# Mutations in a minibinder against a bacterial SET domain-containing protein

The target is a SET domain-containing protein from bacteria.

Target sequence: MLLCKTILEKSPIHGIGVFAACDIPKGTVIWEFTDGFDQEISAGLIEGLPAPARDCILKYAYRKPDSDLYVHCADDTRFFNHSENPTITSTSVDGPDIAACDIRAGEELTIDYRSYDADWERKLRSF

Starting binder sequence: GPITPAGLRAVAVLEAILERRLRERARAVVLQDDAFEQIIRRFQELEREYRGRLPPAARREFRRRARRVLTEVIRYVRAIRQAQ

A model of the two together, with the target as the first chain:
């Protein structure tokens, strides 16, 4: 679940991005997986979905490196863009994700997809 | 399969060891400019090592507990730094 106030806007990086609505100090917990809010979905379940639903989930959900499980974020976290110099650090596949630096209001929240998503290479190729 | 009582005891032991070592690192680096980076790096090392010692059925529970420990340690470090 996203734990700070954000705004969705057109991003200079790609498509829609997530932007800080207030100043966020370094070390602030930004996101963590929240039982009953975020979803952990098996690859078998995804394979059984109609193509539009499957394509949507595979676009936004990240794949855990050590399992057949995907994480589908229930909120605007799904719109985080990739950066090699991210403003957010992923600590593990399930979070917590923390502010890697002081973030000013209006700055884009970005994360390194390579740190948590086994599908990172395919997703970056589609940018 | 489901986590066994022995698996749950192993999770509790490894959680306690992880917390002790992570808090030791946190105290050592709390005032350094890169304190969070050092704490996160140490956490990732410990979590990966200890998760590897657990049967698959126990690994999710361990990750959940380890994640909560990290959150508490980060909040502690942030509180100490804000008091400066």
């Amino acid at each position: 679940m996203l734990l700070c106030k954000t705004i969705l806007e057109k991003s200079p990086i790609h498509g829609i991005g997530v932007f800080a609505a207030c100043d966020i100090p370094k070390g602030t917990v930004i996101w963590e997986f929240t039982d009953g809010f975020d979803q952990e979905i098996s690859a078998g379940l995804i394979e059984g979905l109609p193509a539009p639903a499957r394509d949507c989930i595979l676009k936004y959900a990240y794949r855990k490196p050590d399992s057949d499980l995907y994480v589908h974020c229930a909120d605007d976290t799904r719109f985080f863009n990739h950066s090699e110099n991210p403003t957010i650090t992923s600590t593990s596949v399930d979070g917590p994700d923390i502010a890697a630096c002081d973030i000013r209001a209006g700055e884009e929240l970005t994360i390194d997809y390579r740190s948590y998503d086994a599908d990172w290479e395919r997703k970056l190729r589609s940018f | 399969g489901p986590i066994t009582p022995a698996g749950l005891r192993a999770v509790a032991v490894l959680e306690a060891i992880l917390e002790r070592r992570l808090r030791e690192r946190a105290r050592a680096v709390v005032l350094q400019d890169d304190a969070f980076e050092q704490i996160i790096r140490r956490f990732q090392e410990l979590e990966r090592e200890y998760r590897g010692r657990l049967p698959p059925a126990a690994r999710r529970e361990f990750r959940r507990r380890a994640r909560r420990v990290l959150t508490e340690v980060i909040r502690y470090v942030r509180a100490i730094r804000q008091a400066q």

All structures and outcomes here are computed predictions, not measurements, and real binding may differ.

## T71M

Thr71, in helix 3 of the binder, lies just within reach of target Val29, Glu32 and Pro96. The methionine mutant scores below its parent, the starting design, and is dropped. It cannot be placed reliably on the target, so its contacts are unknown, but the longer side chain may lack room here.

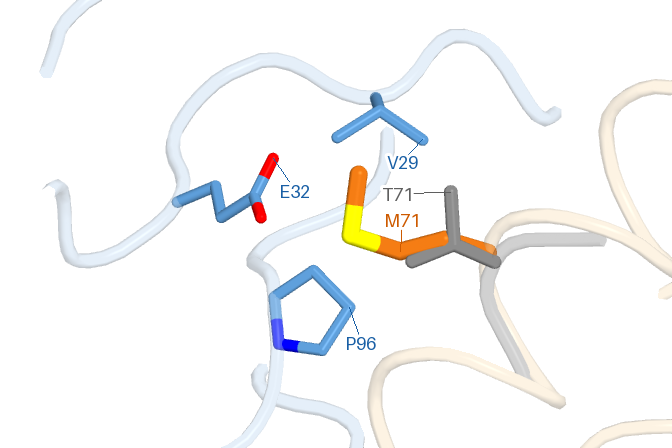
T71M beside target Val29, Glu32 and Pro96, with the old side chain in gray, the new one in orange and target residues in blue. Each close-up shows one of several predicted models, with close polar atoms joined by dashes; a bond that most other predictions lack is treated as absent in the text.

## F36Q and F43D

Two aromatic residues in binder helix 2 become polar: Phe36, which rests against target Lys26, Gly27 and Ile98, and Phe43, which grazes target Ser92. The pair is predicted to be damaging, and the parent stands. No dependable binding mode emerges. Loss of nonpolar surface is a plausible cause, though the two mutations cannot be judged separately.

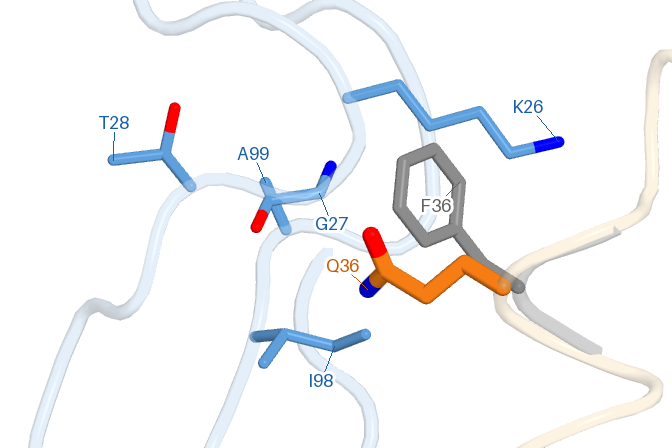
F36Q, with the mutant overlaid on the parent's pose, near target Lys26, Gly27, Thr28 and Ile98.

## R60V and L70V

Valine replaces two residues of binder helix 3: Arg60, which forms a salt bridge with target Glu40, and Leu70, which lies against target Thr91 and Pro96. The mutant scores level with the parent and is not kept. Val60 has no stable partner, and Val70 retains only Pro96. New salt bridges, from binder Arg63 to target Asp94 and from binder Arg67 to target Asp35, may offset the losses.

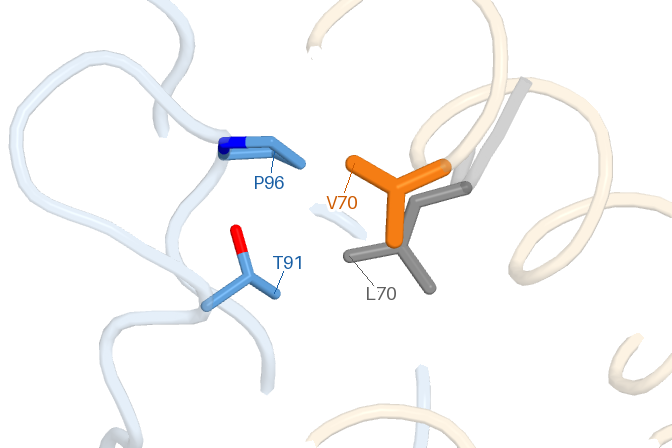
L70V beside target Thr91 and Pro96.

## R67N and R78V

In binder helix 3, Arg67 lies along target Phe33 and Asp94 and hydrogen-bonds to the Asp94 backbone, while Arg78 leans on target Thr28. Changing them to asparagine and valine is computed to be unfavorable, so the parent is retained. The modelled complex is too uncertain to supply contacts or to show whether one mutation or the combination is responsible.

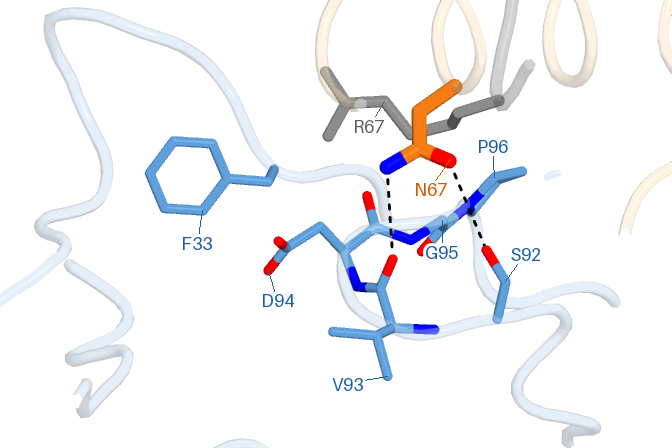
R67N with target Phe33 and the loop from Ser92 to Pro96.

## R67N and T71N

Asparagine again replaces binder Arg67, next to target Phe33 and Asp94, and also replaces Thr71, one turn along and lightly touching target Val29, Glu32 and Pro96. This combination is predicted to be tolerated, without gain, and is not carried forward. Asn67 hydrogen-bonds to target Ser92 and the backbone of Val93 and Asp94, and sits against Gly95. Asn71 hydrogen-bonds to target Glu32 and contacts Pro96. The added bonds bring no net benefit, perhaps because burying an amide at position 71 has its own cost.

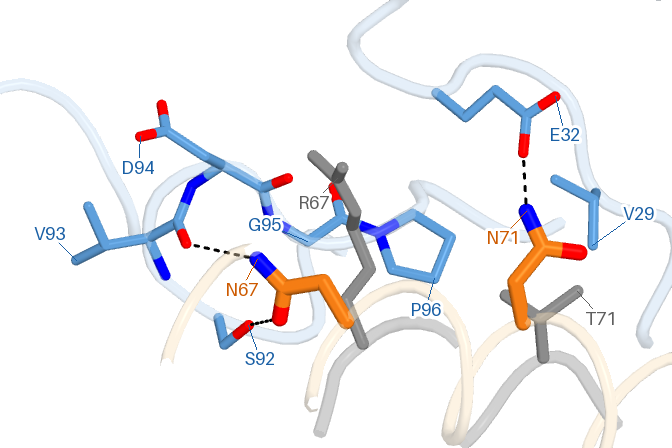
R67N and T71N with target Val29, Glu32 and the loop from Ser92 to Pro96.

## R60L and R63P

Arg60 and Arg63 of binder helix 3 form salt bridges with target Glu40 and Asp66, respectively. With leucine and proline in their places, the mutant scores about the same as the parent, which stays. Both bridges disappear, and Pro63 only brushes target Asp94. Binder Arg64 takes over the pairing with Glu40, suggesting that neighboring arginines can cover for one another.

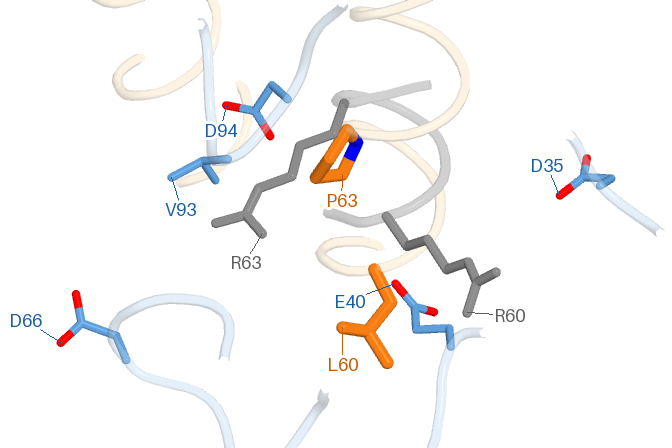
R60L and R63P near target Asp35, Glu40, Asp66, Val93 and Asp94.

## R51K and R67N

Lysine replaces Arg51 of binder helix 2, which has marginal contact with target Asp66, and asparagine replaces Arg67, the helix 3 neighbor of target Phe33 and Asp94. The mutant scores far above the parent and becomes the new parent.

Lys51 makes no lasting contact. Asn67 hydrogen-bonds to target Ser92 and the backbone of Val93 and Asp94 and rests on Gly95, while binder Arg63 settles against Val93. A short amide that both donates and accepts hydrogen bonds probably suits this loop, although this mutant alone cannot divide the credit between the mutations.

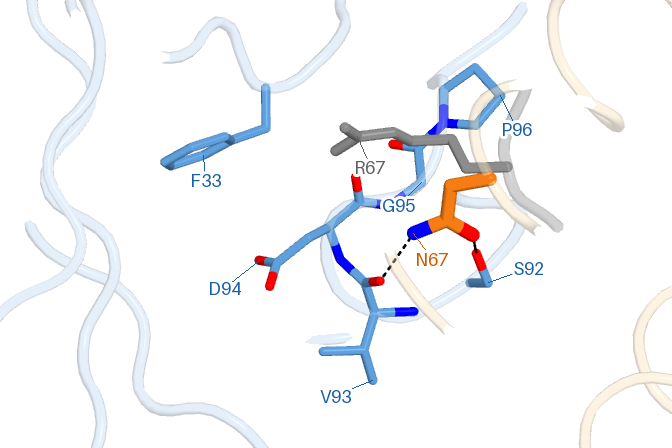
R67N beside target Phe33, Ser92, Val93, Asp94, Gly95 and Pro96.

## Y76E

Tyr76, in binder helix 3, has no persistent contact with the target. Glutamate here is predicted to be advantageous and is carried forward. Glu76 does not engage the target either. Elsewhere, binder Arg78 gains contact with target Pro25, and binder Asp33 loses its backbone hydrogen bond to target Lys26. These shifts do not clearly explain the gain, which may be an indirect effect of adding negative charge to an arginine-rich helix.

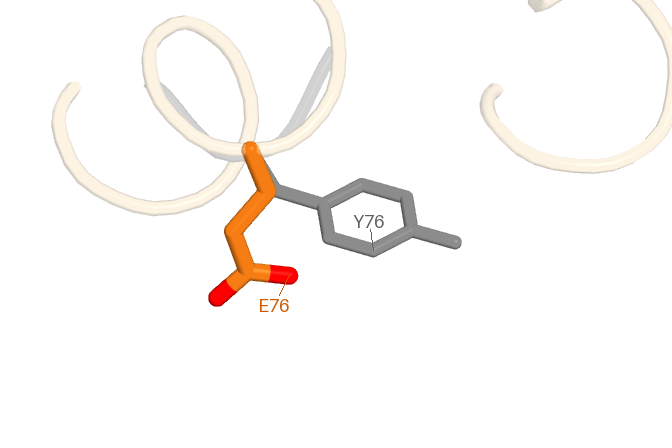
Y76E, with no target residue near enough to be drawn.

## I74H

In the current parent, Ile74 of binder helix 3 sits loosely among target Gly27, Val29 and Ile98. Histidine at this position is computed to be highly unfavorable and is rejected. His74 presses against Ile98, while binder Ile40 loses its contact with that residue. The wider, more polar ring probably fits this nonpolar patch poorly and disturbs the packing nearby.

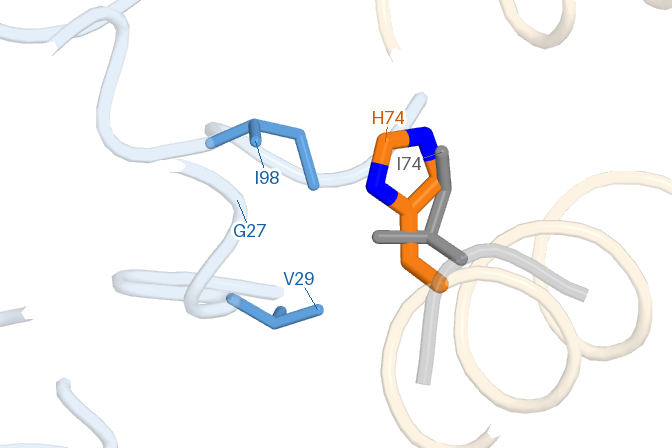
I74H among target Gly27, Val29 and Ile98.

## F36Q

Phe36 of binder helix 2, which covers target Lys26 and Gly27, now changes to glutamine on its own. The mutant scores far below the parent, so phenylalanine stays. Gln36 still meets Gly27 and hydrogen-bonds to its backbone, but binder Ile40, Thr71 and Arg78 lose their packing with target Ile98, Val29 and Pro25, respectively. New polar contacts, including hydrogen bonds from binder Arg78 to the target backbone at Lys26 and Gly27, apparently cannot replace the packing that the ring supports.

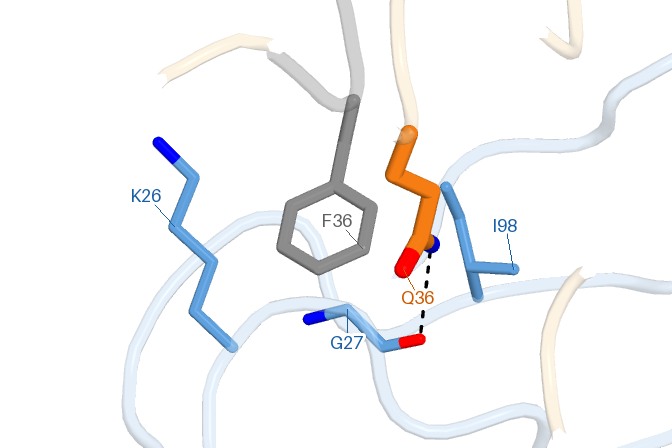
F36Q beside target Lys26, Gly27 and Ile98.

## R64K

Arg64, in binder helix 3, makes only glancing contact with target Asp35. Lysine is predicted to be tolerated but offers no advantage, leaving the parent unchanged. Lys64 forms a salt bridge with Asp35, and binder Asp33 regains its backbone hydrogen bond to target Lys26. The charge is conserved, and competition from water may leave the new bridge worth little.

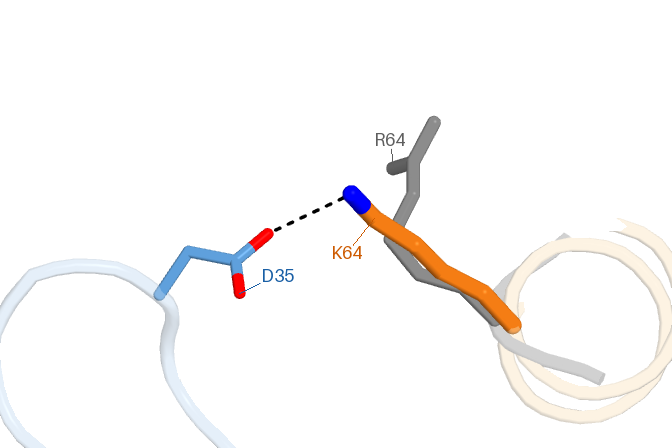
R64K next to target Asp35.

## N67R

This mutation restores arginine in binder helix 3, where Asn67 hydrogen-bonds to target Ser92 and the Val93 and Asp94 backbone and touches Gly95. The reversion is predicted to be severely damaging, and asparagine is kept.

Arg67 contacts Asp94 and Gly95, making a salt bridge and a backbone hydrogen bond with Asp94, but the bonds to Ser92 and Val93 vanish. Binder Arg63 also lets go of target Asp66 and Val93. This single change isolates the value of Asn67 in this parent and suggests that matching the loop's hydrogen-bonding groups matters more than matching its charge.

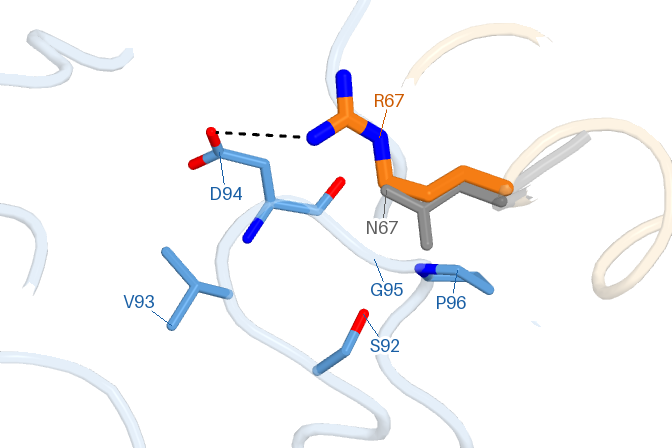
N67R against the target loop from Ser92 to Pro96.

## R64N and R75D

Asparagine and aspartate replace two arginines of binder helix 3: Arg64, at the edge of target Asp35, and Arg75, in light contact with target Leu3, Val29 and Glu32. Together they score below the parent and are discarded. Asn64 finds no regular partner, and Asp75 only skims Val29. Removing positive charge near these target acids, and adding a carboxylate near Glu32, may be the cause, though neither mutation is tested alone.

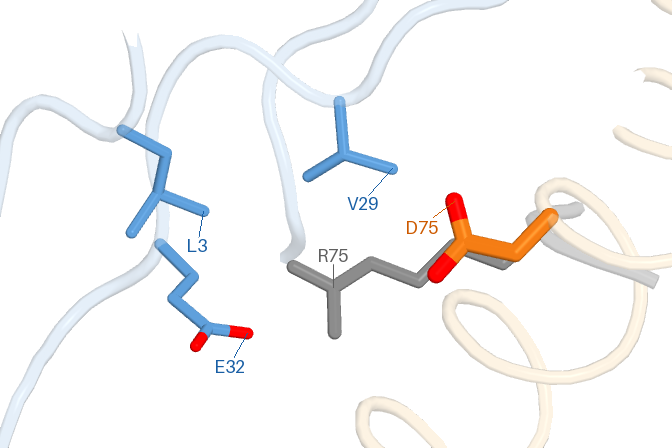
R75D near target Leu3, Val29 and Glu32.

## Q44K

Gln44 of binder helix 2 hydrogen-bonds to the backbone of target Thr91. The lysine mutant scores on a par with the parent and is not adopted. Lys44 loses the bond and remains only weakly in touch with Thr91, while binder Arg63 gains a salt bridge with target Asp94. The hydrogen bond seems either dispensable or readily compensated.

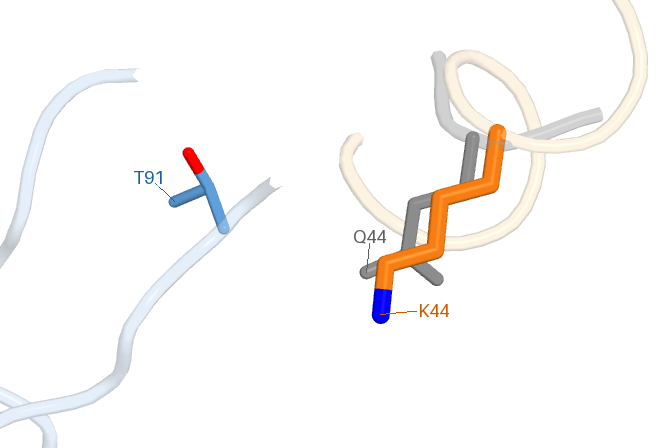
Q44K beside target Thr91.

## R78V

Late in binder helix 3, Arg78 stretches across target Pro25, Gly27 and Thr28 and hydrogen-bonds to Thr28. Valine is computed to be favorable, and this mutant becomes the parent.

Val78 contacts only Gly27. Binder Asp33 recovers its backbone hydrogen bond to target Lys26, and binder Arg63 adds packing and a salt bridge with target Asp94. A compact side chain may let this parent seat better against the loop. Because R78V with R67N scores below the starting design, the benefit appears to depend on the background, which now includes Lys51 and Glu76.

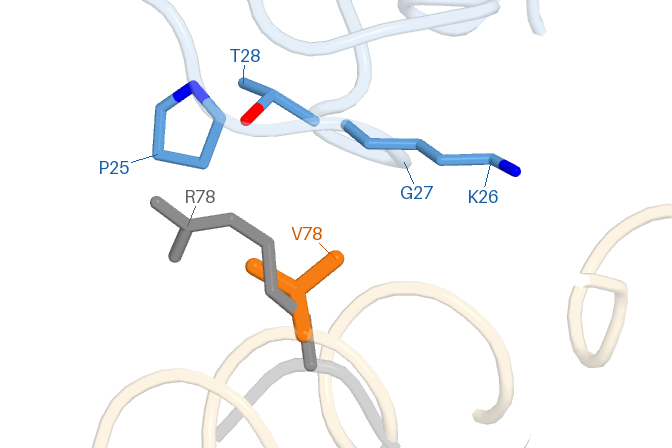
R78V beside target Pro25, Lys26, Gly27 and Thr28.

## Q44M and I74V

Methionine replaces Gln44 of binder helix 2, which hydrogen-bonds to the target Thr91 backbone, and valine replaces Ile74 of helix 3, which now rests against target Ile98. The double mutant scores below the parent and is set aside. Met44 scarcely reaches Thr91, and Val74 has only faint contact with target Gly27, Val29 and Ile98. Since Q44K loses the same hydrogen bond without penalty, looser packing at position 74 is the likelier cause, but methionine may contribute.

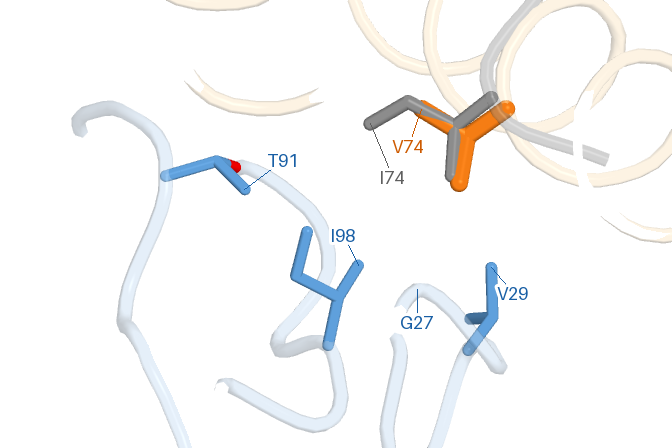
I74V with target Gly27, Val29, Thr91 and Ile98.

## The design with R51K, R67N, Y76E and R78V

The best design in the series carries these four mutations. It scores far above the starting design, and its interface is predicted with confidence.

Final binder sequence: GPITPAGLRAVAVLEAILERRLRERARAVVLQDDAFEQIIRRFQELEREYKGRLPPAARREFRRRANRVLTEVIREVVAIRQAQ

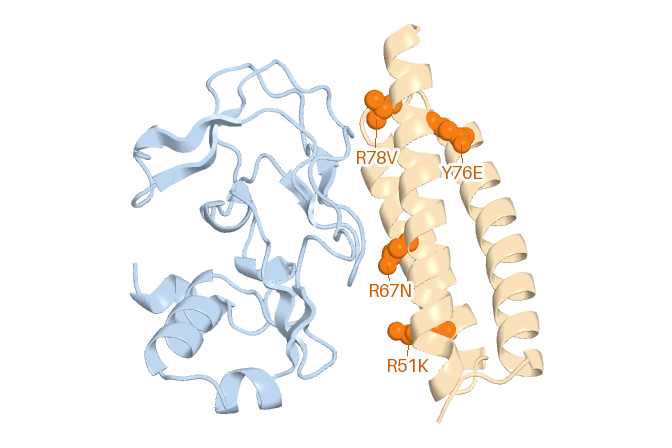
The whole final complex, with the target in pale blue, the binder in pale orange and side chains that differ from the start as orange spheres.

The predictions favor a binder that combines nonpolar packing around target Gly27 and Ile98 with hydrogen bonds to the target loop from Ser92 to Gly95. The packing calls for an aromatic ring at binder position 36 and an aliphatic side chain the size of isoleucine at 74. The loop is best served by asparagine at 67, which in the final design bonds to target Ser92 and the Val93 backbone. With Lys51 and Glu76 present, a compact valine is preferred to arginine at 78.

Around these positions, binder Glu37 pairs with target Lys26, and binder Arg60, Arg63 and Arg75 meet the target's acidic residues. The salt bridges from positions 60 and 63 appear replaceable, as does the hydrogen bond from 44. The predictions argue against glutamine at 36, histidine at 74, arginine at 67 and methionine at 71, and against making 64 neutral and 75 acidic together. They also give little reward for an extra hydrogen bond or salt bridge that comes at the expense of the nonpolar packing or the fit to the loop.